The target was the flagellar protein FlgN from Geobacter, possibly a single domain of it.

Target sequence: MSMTLGDLLVDAERQSSLLLQEAEKLLRDLDIIADDELAQLLARRQEIVDWFQNFDVRLYDCMDGSPDAQAAVAKFRICQKETMERILEIDAMTVALAKGRLASIGDALAACAKEAKVLSAYGETVGGTRRHRLDSVL

Starting antibody Fv, with the heavy (H:) and light (L:) chains each numbered sequentially: VH: QVQLQESGPGLVKPSETLSLTCAVSGYSISSYGSLGWIRQPPGKGLEWIGSISRYGSTYYNPSLKSRVTISVDTSKNQFSLKLSSVTAADTAVYYCAGITYWYYGIDNWGQGTLVTVSS VL: QSVLTQPPSVSAAPGQKVTISCSGSSSNIGDYDISWYQQLPGTAPKRLIYDNSNRASGIPDRFSGSKSGTSATLGITGLQTGDEADYYCGTLEGSNAIVFGGGTKLEIK

Folding the sequences together gives this model.
């Protein structure tokens, strides 16, 4: 069964909409998403990207060269560009949040390292003189 | 404010063609990915009649397929339904519908118009 | 016969919680996101939930939605008398058709 140009463009728009949906979901859930959920989300995004592999060939095979076909493809390219621009905008927000979260983790780890260094220095002082006090306290 | 409003005859005789128009205000119908018609017989549930994509592909409920035609007039910001060979079973409230992205569901519903099929 | 199965009615007291189920198959709820619609008496349906769990604009957070496998659930907490309505689930069937549940009448007693 041959697919009409209209059906192909509907399917392509649906795939682009799925990609937008995945981008929105990741931005919304970035702070709470588990590692395996993130991996599954990224895998679904890759499947959508893979669906567009050879799309130009499939598009060409469906076109009859008519003015109606050319108009439909032109409309699709405009809509597709708008959707891709929105996805890129959302992805940029996600990257900014991820960088902010990574910086916060780095600050927390640095604070933990500073605490460990203070406790180690305190333990060295306690271990010398305070080993007797630490034993008496315990 | 986006509004969808159905118009057409409220009474149609058996075997004739039911013809409805949906006028859209506050939004371009070209911005919907799909435009559709849903009906609801009195006291019954919702039944999808059919849809037309922005690319002109039509999809119809198999139980109605041979009797349904959906068309778009972008210059008037309107789309239409024709249902041929009607019977009393086609008496229902008819809603037009707009769908921006498929995962949005039906974004906008029309107000609904009762069409009665009676002799 | 609706493609998606909903209970014909549910009832609860004001302030309580209710859930409304929607059961389908792999070719609809399994593959596609579900939406929920509220139809107040004498009015057109209104979208409550789309994309399984997202609230439409202006819908209070006491409305919630979820999907698991081929089933979906609408949750309503803090029930008010104004919530008395028919509730429909809807989704795609086989990518190109729209299908609805049979509707659930919510009665507030």
């Amino acid at each position: 069964m041959s697919m009409t140009l209209g059906d192909l463009l509907v399917d392509a728009e649906r795939q682009s909409s799925l990609l937008l949906q995945e981008a929105e979901k990741l931005l919304r859930d970035l702070d709470i998403i588990a590692d395996d959920e993130l991996a599954q989300l990224l895998a679904r995004r890759q499947e959508i990207v893979d669906w567009f592999q050879n799309f130009d060939v499939r598009l060409y095979d469906c076109m009859d060269g008519s003015p109606d076909a050319q108009a439909a493809v032109a409309k699709f390219r405009i809509c597709q560009k708008e959707t891709m621009e929105r996805i890129l905008e959302i992805d940029a927000m996600t990257v900014a949040l991820a960088k902010g979260r990574l910086a916060s983790i780095g600050d927390a780890l640095a604070a933990c390292a500073k605490e460990a260094k203070v406790l180690s220095a305190y333990g060295e002082t306690v271990g010398g003189t305070r080993r007797h006090r630490l034993d008496s306290v315990l | 404010q986006v509004q969808l409003q159905e118009s057409g005859p409220g009474l149609v005789k058996p075997s004739e063609t039911l013809s409805l128009t949906c006028a859209v205000s506050g939004y371009s119908i070209s911005s919907y990915g799909s435009l559709g018609w849903i009906r609801q017989p009195p006291g019954k549930g919702l039944e999808w009649i059919g849809s037309i994509s922005r690319y002109g592909s039509t999809y119809y409920n198999p139980s109605l397929k041979s009797r349904v035609t959906i068309s778009v007039d972008t210059s008037k910001n309107q789309f239409s339904l024709k249902l041929s060979s009607v019977t009393a079973a086609d008496t229902a409230v008819y809603y037009c519908a707009g769908i921006t992205y498929w995962y949005y569901g039906i974004d906008n519903w029309g107000q609904g118009t009762l069409v009665t099929v009676s002799s | 016969q609706s493609v998606l199965t909903q209970p014909p009615s549910v009832s609860a007291a004001p302030g309580q919680k209710v859930t409304i189920s929607c059961s389908g198959s792999s070719s609809n709820i399994g593959d596609y996101d579900i939406s929920w619609y509220q139809q107040l008496p004498g009015t057109a349906p209104k979208r409550l939930i789309y994309d399984n769990s997202n609230r439409a604009s202006g819908i209070p957070d006491r409305f919630s939605g979820s999907k698991s496998g081929t089933s979906a659930t609408l949750g309503i907490t803090g029930l008010q008398t104004g919530d008395e309505a028919d509730y429909y689930c809807g989704t795609l069937e086989g990518s190109n058709a729209i299908v609805f549940g049979g509707g659930t009448k919510l009665e507030i007693k």

All structures and binding outcomes here were predicted by a computer model, and none was measured experimentally.

The first candidate carried H:Y101E in CDR-H3, where the tyrosine lay against the target's L20 (target residues take no prefix). Predicted affinity was lower than for the starting design, which remained the incumbent, or best design so far. The model could not place the variant reliably. A leucine offers only a nonpolar surface, which probably suited an aromatic ring better than a carboxylate.

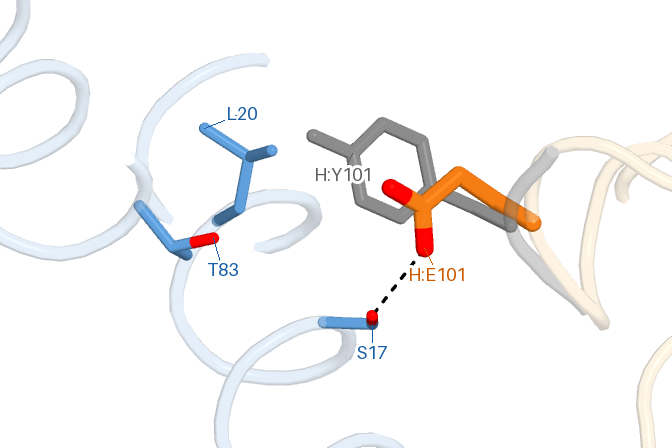
H:Y101E near the target's S17, L20 and T83, with the old side chain in gray, the new one in orange and target residues in blue. Here and below, any dashes link polar atoms that lie close in one sampled model; the description keeps to bonds found in a majority of the models.

The next edit, H:Y103D, replaced a CDR-H3 tyrosine that rested on S17 and Q21 and formed a hydrogen bond with E24. This candidate came out far behind in the prediction. Its pose was uncertain, but aspartate is much shorter than tyrosine and normally cannot donate a hydrogen bond, so it probably served neither role.

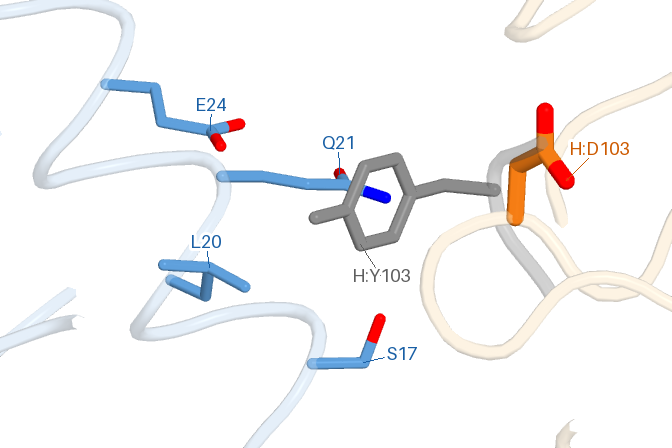
H:Y103D with the target's S17, L20, Q21 and E24.

In CDR-H2, H:S57P changed a serine that was hydrogen-bonded to D7. The predicted effect was positive, and the candidate became the incumbent. Proline nestled against G6, D7 and V10, while the hydrogen bonds to D7 from both the serine and H:Y59 disappeared. Exposed hydrogen bonds often contribute little because water competes for them, so a snug nonpolar contact may have been worth more. Proline may also have stiffened the loop.

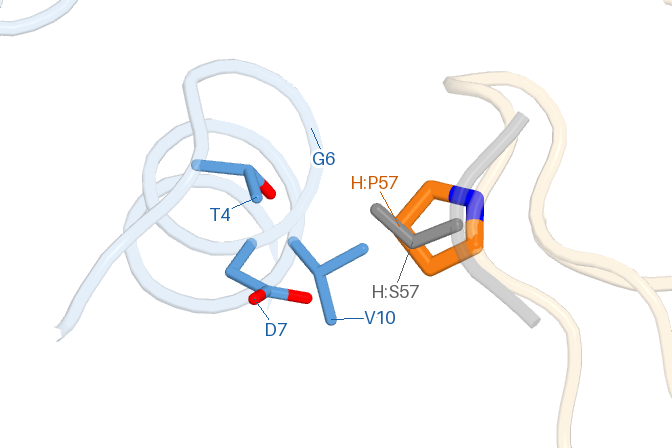
H:S57P with the target's T4, G6, D7 and V10.

H:Y101E was then tried on the proline-bearing incumbent, again removing the ring that touched L20. It underperformed by a wide margin in silico and was dropped. The glutamate sat close to the negative charge of E13. Elsewhere, H:R54 lost its contact with C79, and both H:Y103 and H:Y104 lost hydrogen bonds to E24. Repulsion may have added to the cost of removing the ring and unsettled its neighbours.

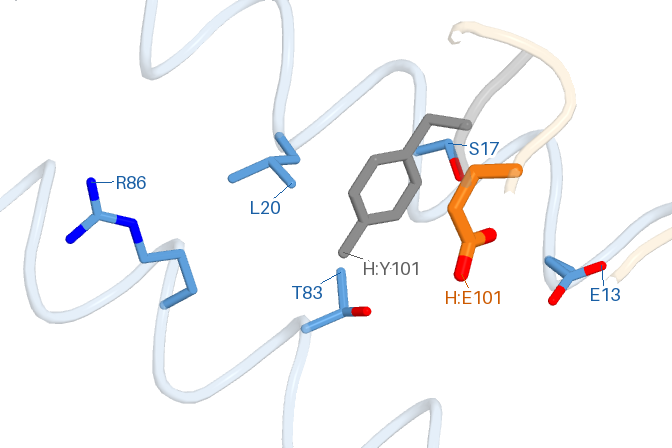
H:Y101E with the target's E13, S17, L20, T83 and R86.

L:L92E edited a CDR-L3 leucine that only grazed R14. Predicted affinity was higher, so the edit was carried forward alongside H:S57P. The glutamate formed a salt bridge with R14. The likely explanation is that a side chain contributing little had been exchanged for one that complemented the nearby positive charge.

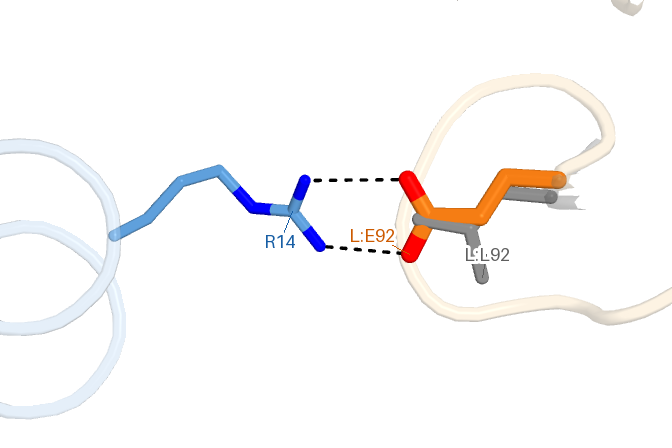
L:L92E with the target's R14.

The following candidate carried H:Y59I, at a CDR-H2 tyrosine that by then only brushed D7 and V10. It was far inferior by the score and was discarded. No dependable pose emerged, and such faint contacts do not explain so large a loss. The ring may have supported the surrounding loops in a way that a shorter, branched isoleucine could not.

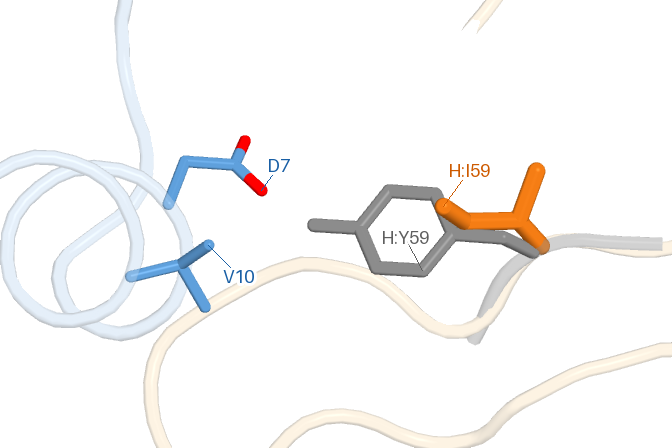
H:Y59I laid onto the earlier design's pose, with the target's D7 and V10.

H:Y101E was tested again, now with L:E92 present and the tyrosine still lying against L20. The candidate came out behind in the prediction, leaving the incumbent in place. This time the glutamate formed a hydrogen bond with S17, and H:P57 gained a contact with D7, while H:R54 lost its bond to the backbone of K75. Glutamate had now fared worse in three backgrounds, and the loss of the ring against L20 was the simplest common explanation.

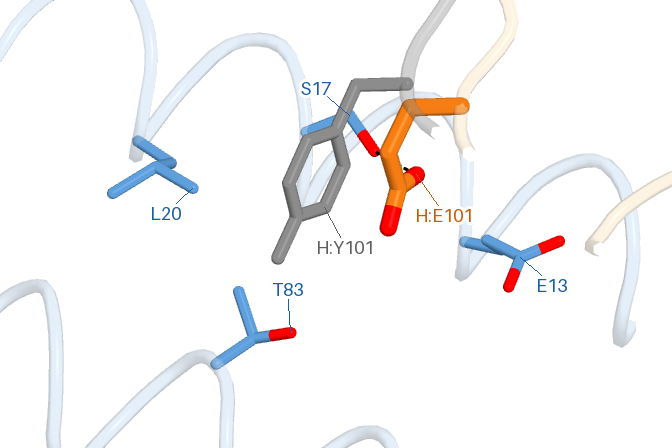
H:Y101E with the target's E13, S17, L20 and T83.

In CDR-H1, H:G33Y put a large side chain on a glycine that made only marginal contact with E13. The predicted effect was strongly negative, and the glycine stayed. The model found no convincing arrangement for the complex. There may have been no room for a ring so near the target's helix, or the loop may have needed a backbone shape that glycine adopts most easily.

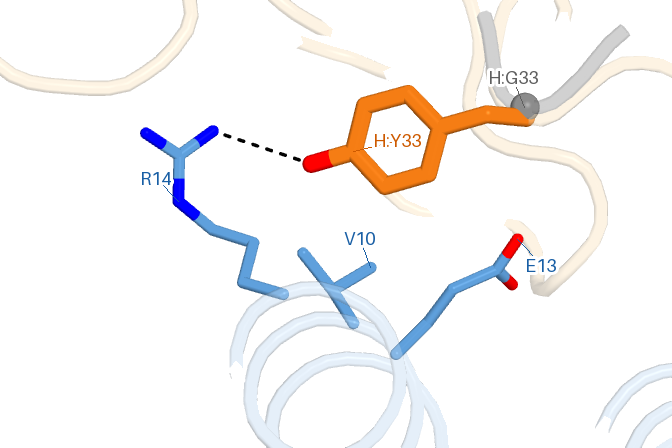
H:G33Y with the target's V10, E13 and R14.

One candidate combined H:Y55K with L:Y32F. The CDR-H2 tyrosine was surrounded by L9, V10, E13, K75 and F76, whereas the CDR-L1 tyrosine scarcely reached R14. Predicted affinity was much lower, and neither edit was kept. The pose was unreliable and the two effects could not be separated. The lysine was the likelier cause, since it replaced a broad ring with a flexible, charged chain in a partly hydrophobic site, while phenylalanine removed only a hydroxyl.

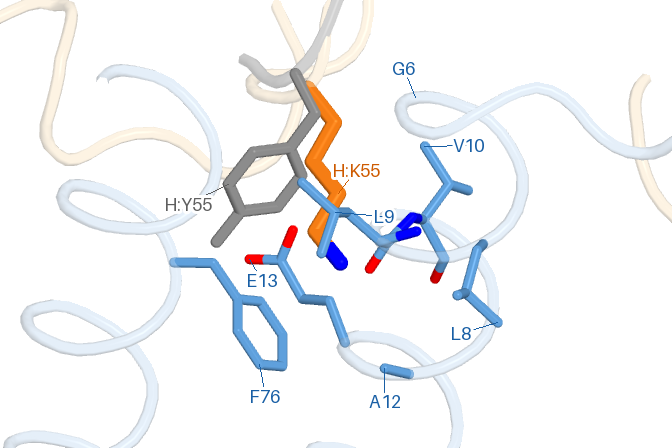
H:Y55K laid onto the earlier design's pose, with target residues including L9, V10, E13 and F76.

Another pair joined H:I106L, at a CDR-H3 position with no consistent target contact, to L:D33S, at a CDR-L1 aspartate hydrogen-bonded to Q21. This candidate outperformed the incumbent in silico and replaced it, carrying both edits forward. The leucine likewise made no lasting contact, and the serine kept the bond to Q21, so the contacts did not explain the gain. Shedding a negative charge near an acidic target may have helped, as may better packing within the antibody, but neither edit was tested alone.

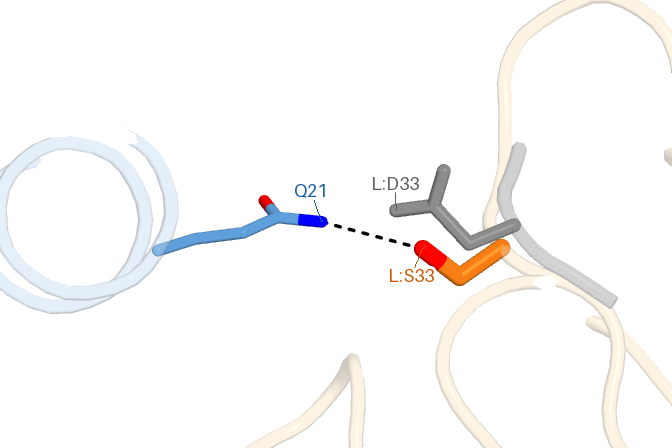
L:D33S with the target's Q21.

L:N96R altered a CDR-L3 asparagine that formed a hydrogen bond with R14. Predicted affinity was about the same, and the incumbent stood. The arginine made a salt bridge with D11 in place of the bond to R14. One polar interaction seems to have been traded for another of similar worth.

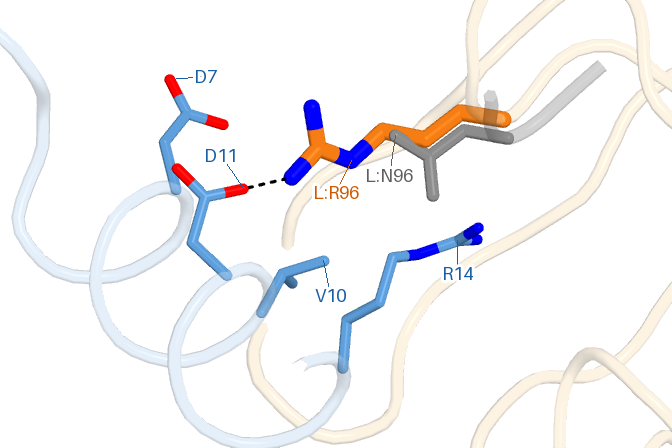
L:N96R with the target's D7, V10, D11 and R14.

H:P57S restored the original serine where proline had been sitting against G6 and V10. The candidate was inferior by the score, so proline was retained. Serine formed hydrogen bonds with D7, including its backbone, and H:Y55 regained one with E13, while L:S33 lost its bond to Q21. Despite the added hydrogen bonds, this agreed with the earlier comparison and suggested that proline's fit or rigidity mattered more here.

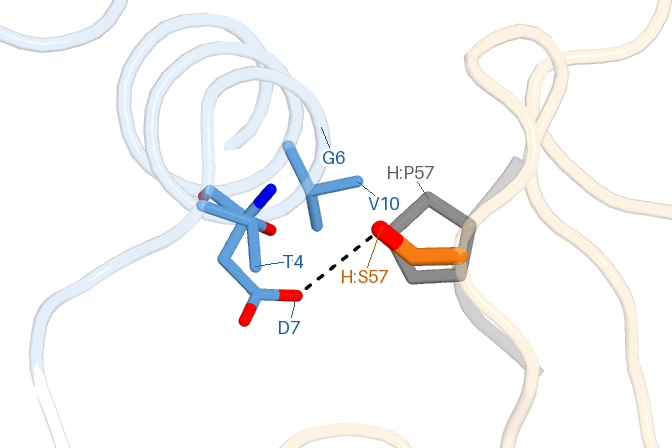
H:P57S with the target's T4, G6, D7 and V10.

H:P57E and H:Y103W were then made together, replacing the proline next to G6 and V10 and the tyrosine that touched S17 and Q21 and bonded to E24. The pair came out far behind in the prediction and was set aside. The glutamate formed a hydrogen bond with T4 and touched G6 and D7, which brought two negative charges together, although H:Y59 recovered its bond to D7. Tryptophan covered S17, L20 and Q21 but made no bond to E24. The repulsion, the missing proline and the lost bond could each have contributed.

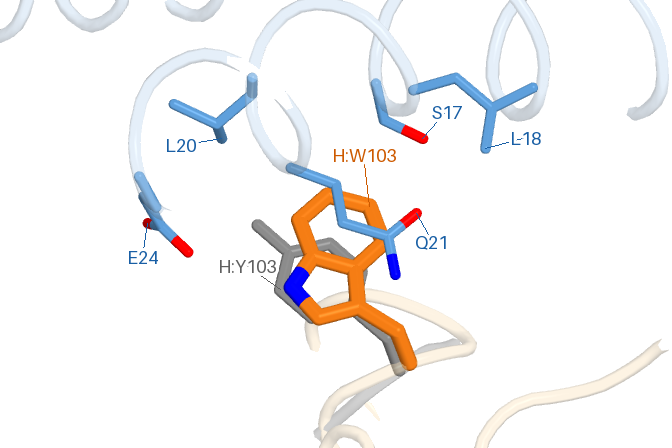
H:Y103W with the target's S17, L18, L20, Q21 and E24.

With L:N96Y, the asparagine bonded to R14 gave way to an aromatic ring. The predicted effect was roughly neutral, and the edit was not adopted. Tyrosine lay against V10 and R14 and formed a hydrogen bond with D11, while H:P57 picked up a contact with D7. Three quite different side chains had performed alike here, suggesting a tolerant position where extra contact brought little net benefit.

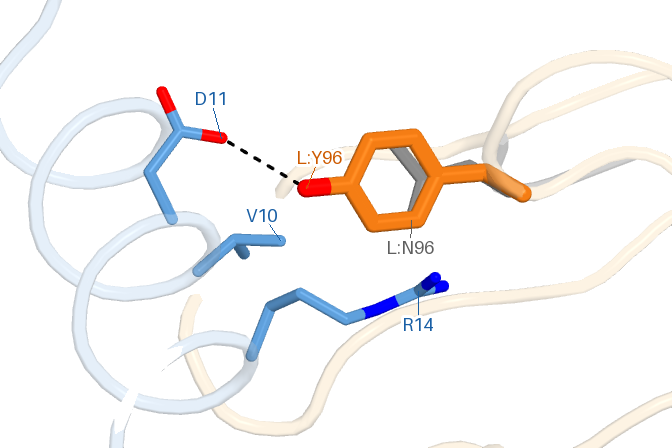
L:N96Y with the target's V10, D11 and R14.

H:W102E replaced the CDR-H3 tryptophan that spanned R14, L18 and Q21. The candidate underperformed badly in silico and was not kept. No trustworthy pose was obtained. Although glutamate might in principle pair with R14, it could hardly replace the broad, flat surface with which tryptophan covered a leucine and two long polar side chains.

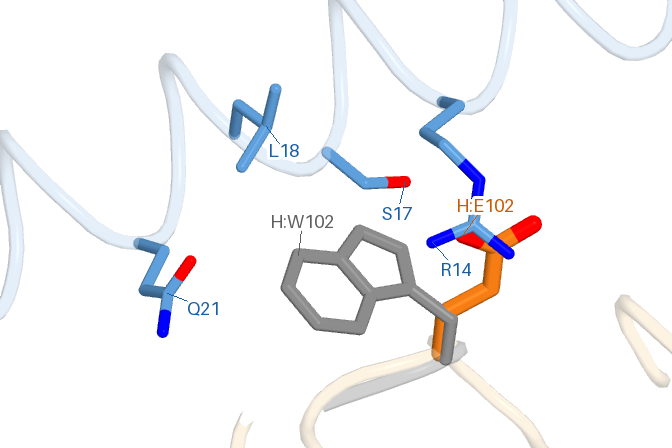
H:W102E laid onto the earlier design's pose, with the target's R14, S17, L18 and Q21.

In CDR-L2, L:N54S shortened an asparagine that just reached R28. The candidate came out about level in the prediction, so the incumbent was unchanged. Serine touched R28 just as lightly. Elsewhere, H:P57 gained a contact with D7, and L:D51 sat near the like charge of E24. Exchanging small polar residues at the edge of the interface probably changed little that mattered.

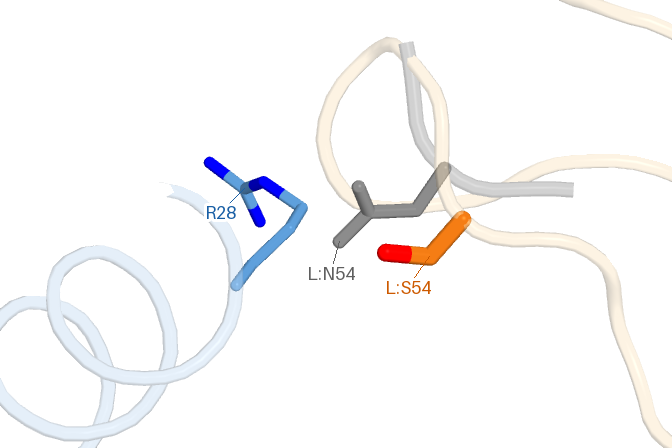
L:N54S with the target's R28.

H:Y55I was paired with L:N54L, changing the tyrosine among L9, V10, E13, K75 and F76 and the asparagine at the fringe of R28. Predicted affinity was lower, and both edits were dropped. Isoleucine still touched L9, E13 and F76 but no longer reached V10 or K75. Leucine settled against R28, while L:S33 and L:D51 lost a hydrogen bond and a packing contact with Q21, respectively. Isoleucine may have underfilled the tyrosine's site, but the light-chain edit could also have disturbed the contacts around Q21.

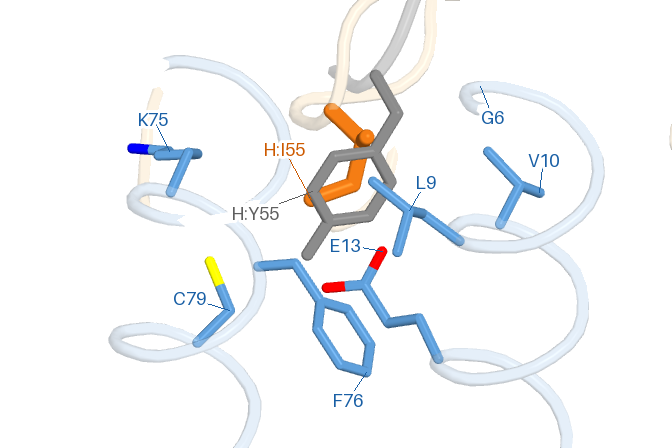
H:Y55I with target residues including L9, V10, E13, K75 and F76.

The best design overall carried H:S57P, H:I106L, L:D33S and L:L92E. It came out far ahead of the starting design in the prediction, with moderate confidence in its modelled interface.

Final sequences: VH: QVQLQESGPGLVKPSETLSLTCAVSGYSISSYGSLGWIRQPPGKGLEWIGSISRYGPTYYNPSLKSRVTISVDTSKNQFSLKLSSVTAADTAVYYCAGITYWYYGLDNWGQGTLVTVSS VL: QSVLTQPPSVSAAPGQKVTISCSGSSSNIGDYSISWYQQLPGTAPKRLIYDNSNRASGIPDRFSGSKSGTSATLGITGLQTGDEADYYCGTEEGSNAIVFGGGTKLEIK

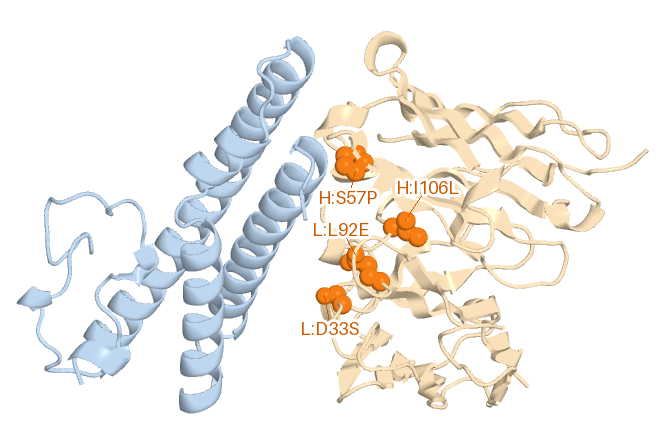
The whole final complex, with the target in pale blue, the binder in pale orange and the side chains that differ from the start as orange spheres.

On this helical face of FlgN, the predictions favored large aromatic side chains at the heart of the interface: H:Y55 among L9, V10, E13, K75 and F76, H:Y101 against L20, H:W102 across R14, L18 and Q21, and H:Y103 over S17 and Q21 with a hydrogen bond to E24. The evidence for H:Y55 was less direct, since it was only changed alongside other edits. Beside G6 and V10, a compact, rigid proline at H:57 was preferred to a hydrogen-bonding serine.

Around that core, the predictions favored charges with a clear partner, as in the salt bridge from L:E92 to R14. H:R54 paired with E13 and also contacted C79 and the backbone of K75, though it was never varied. The polar side chains L:S33 and L:D51 supplied hydrogen bonds to Q21. L:96 tolerated varied side chains, and L:54 accepted either asparagine or serine.

The predictions argued against replacing the CDR-H3 aromatics with acidic residues, and suggested caution in bringing negative charge near D7, E13 or E24. They also disfavored a bulky ring at H:G33 and isoleucine at H:Y59, two positions that proved sensitive in the model despite making little contact with the target.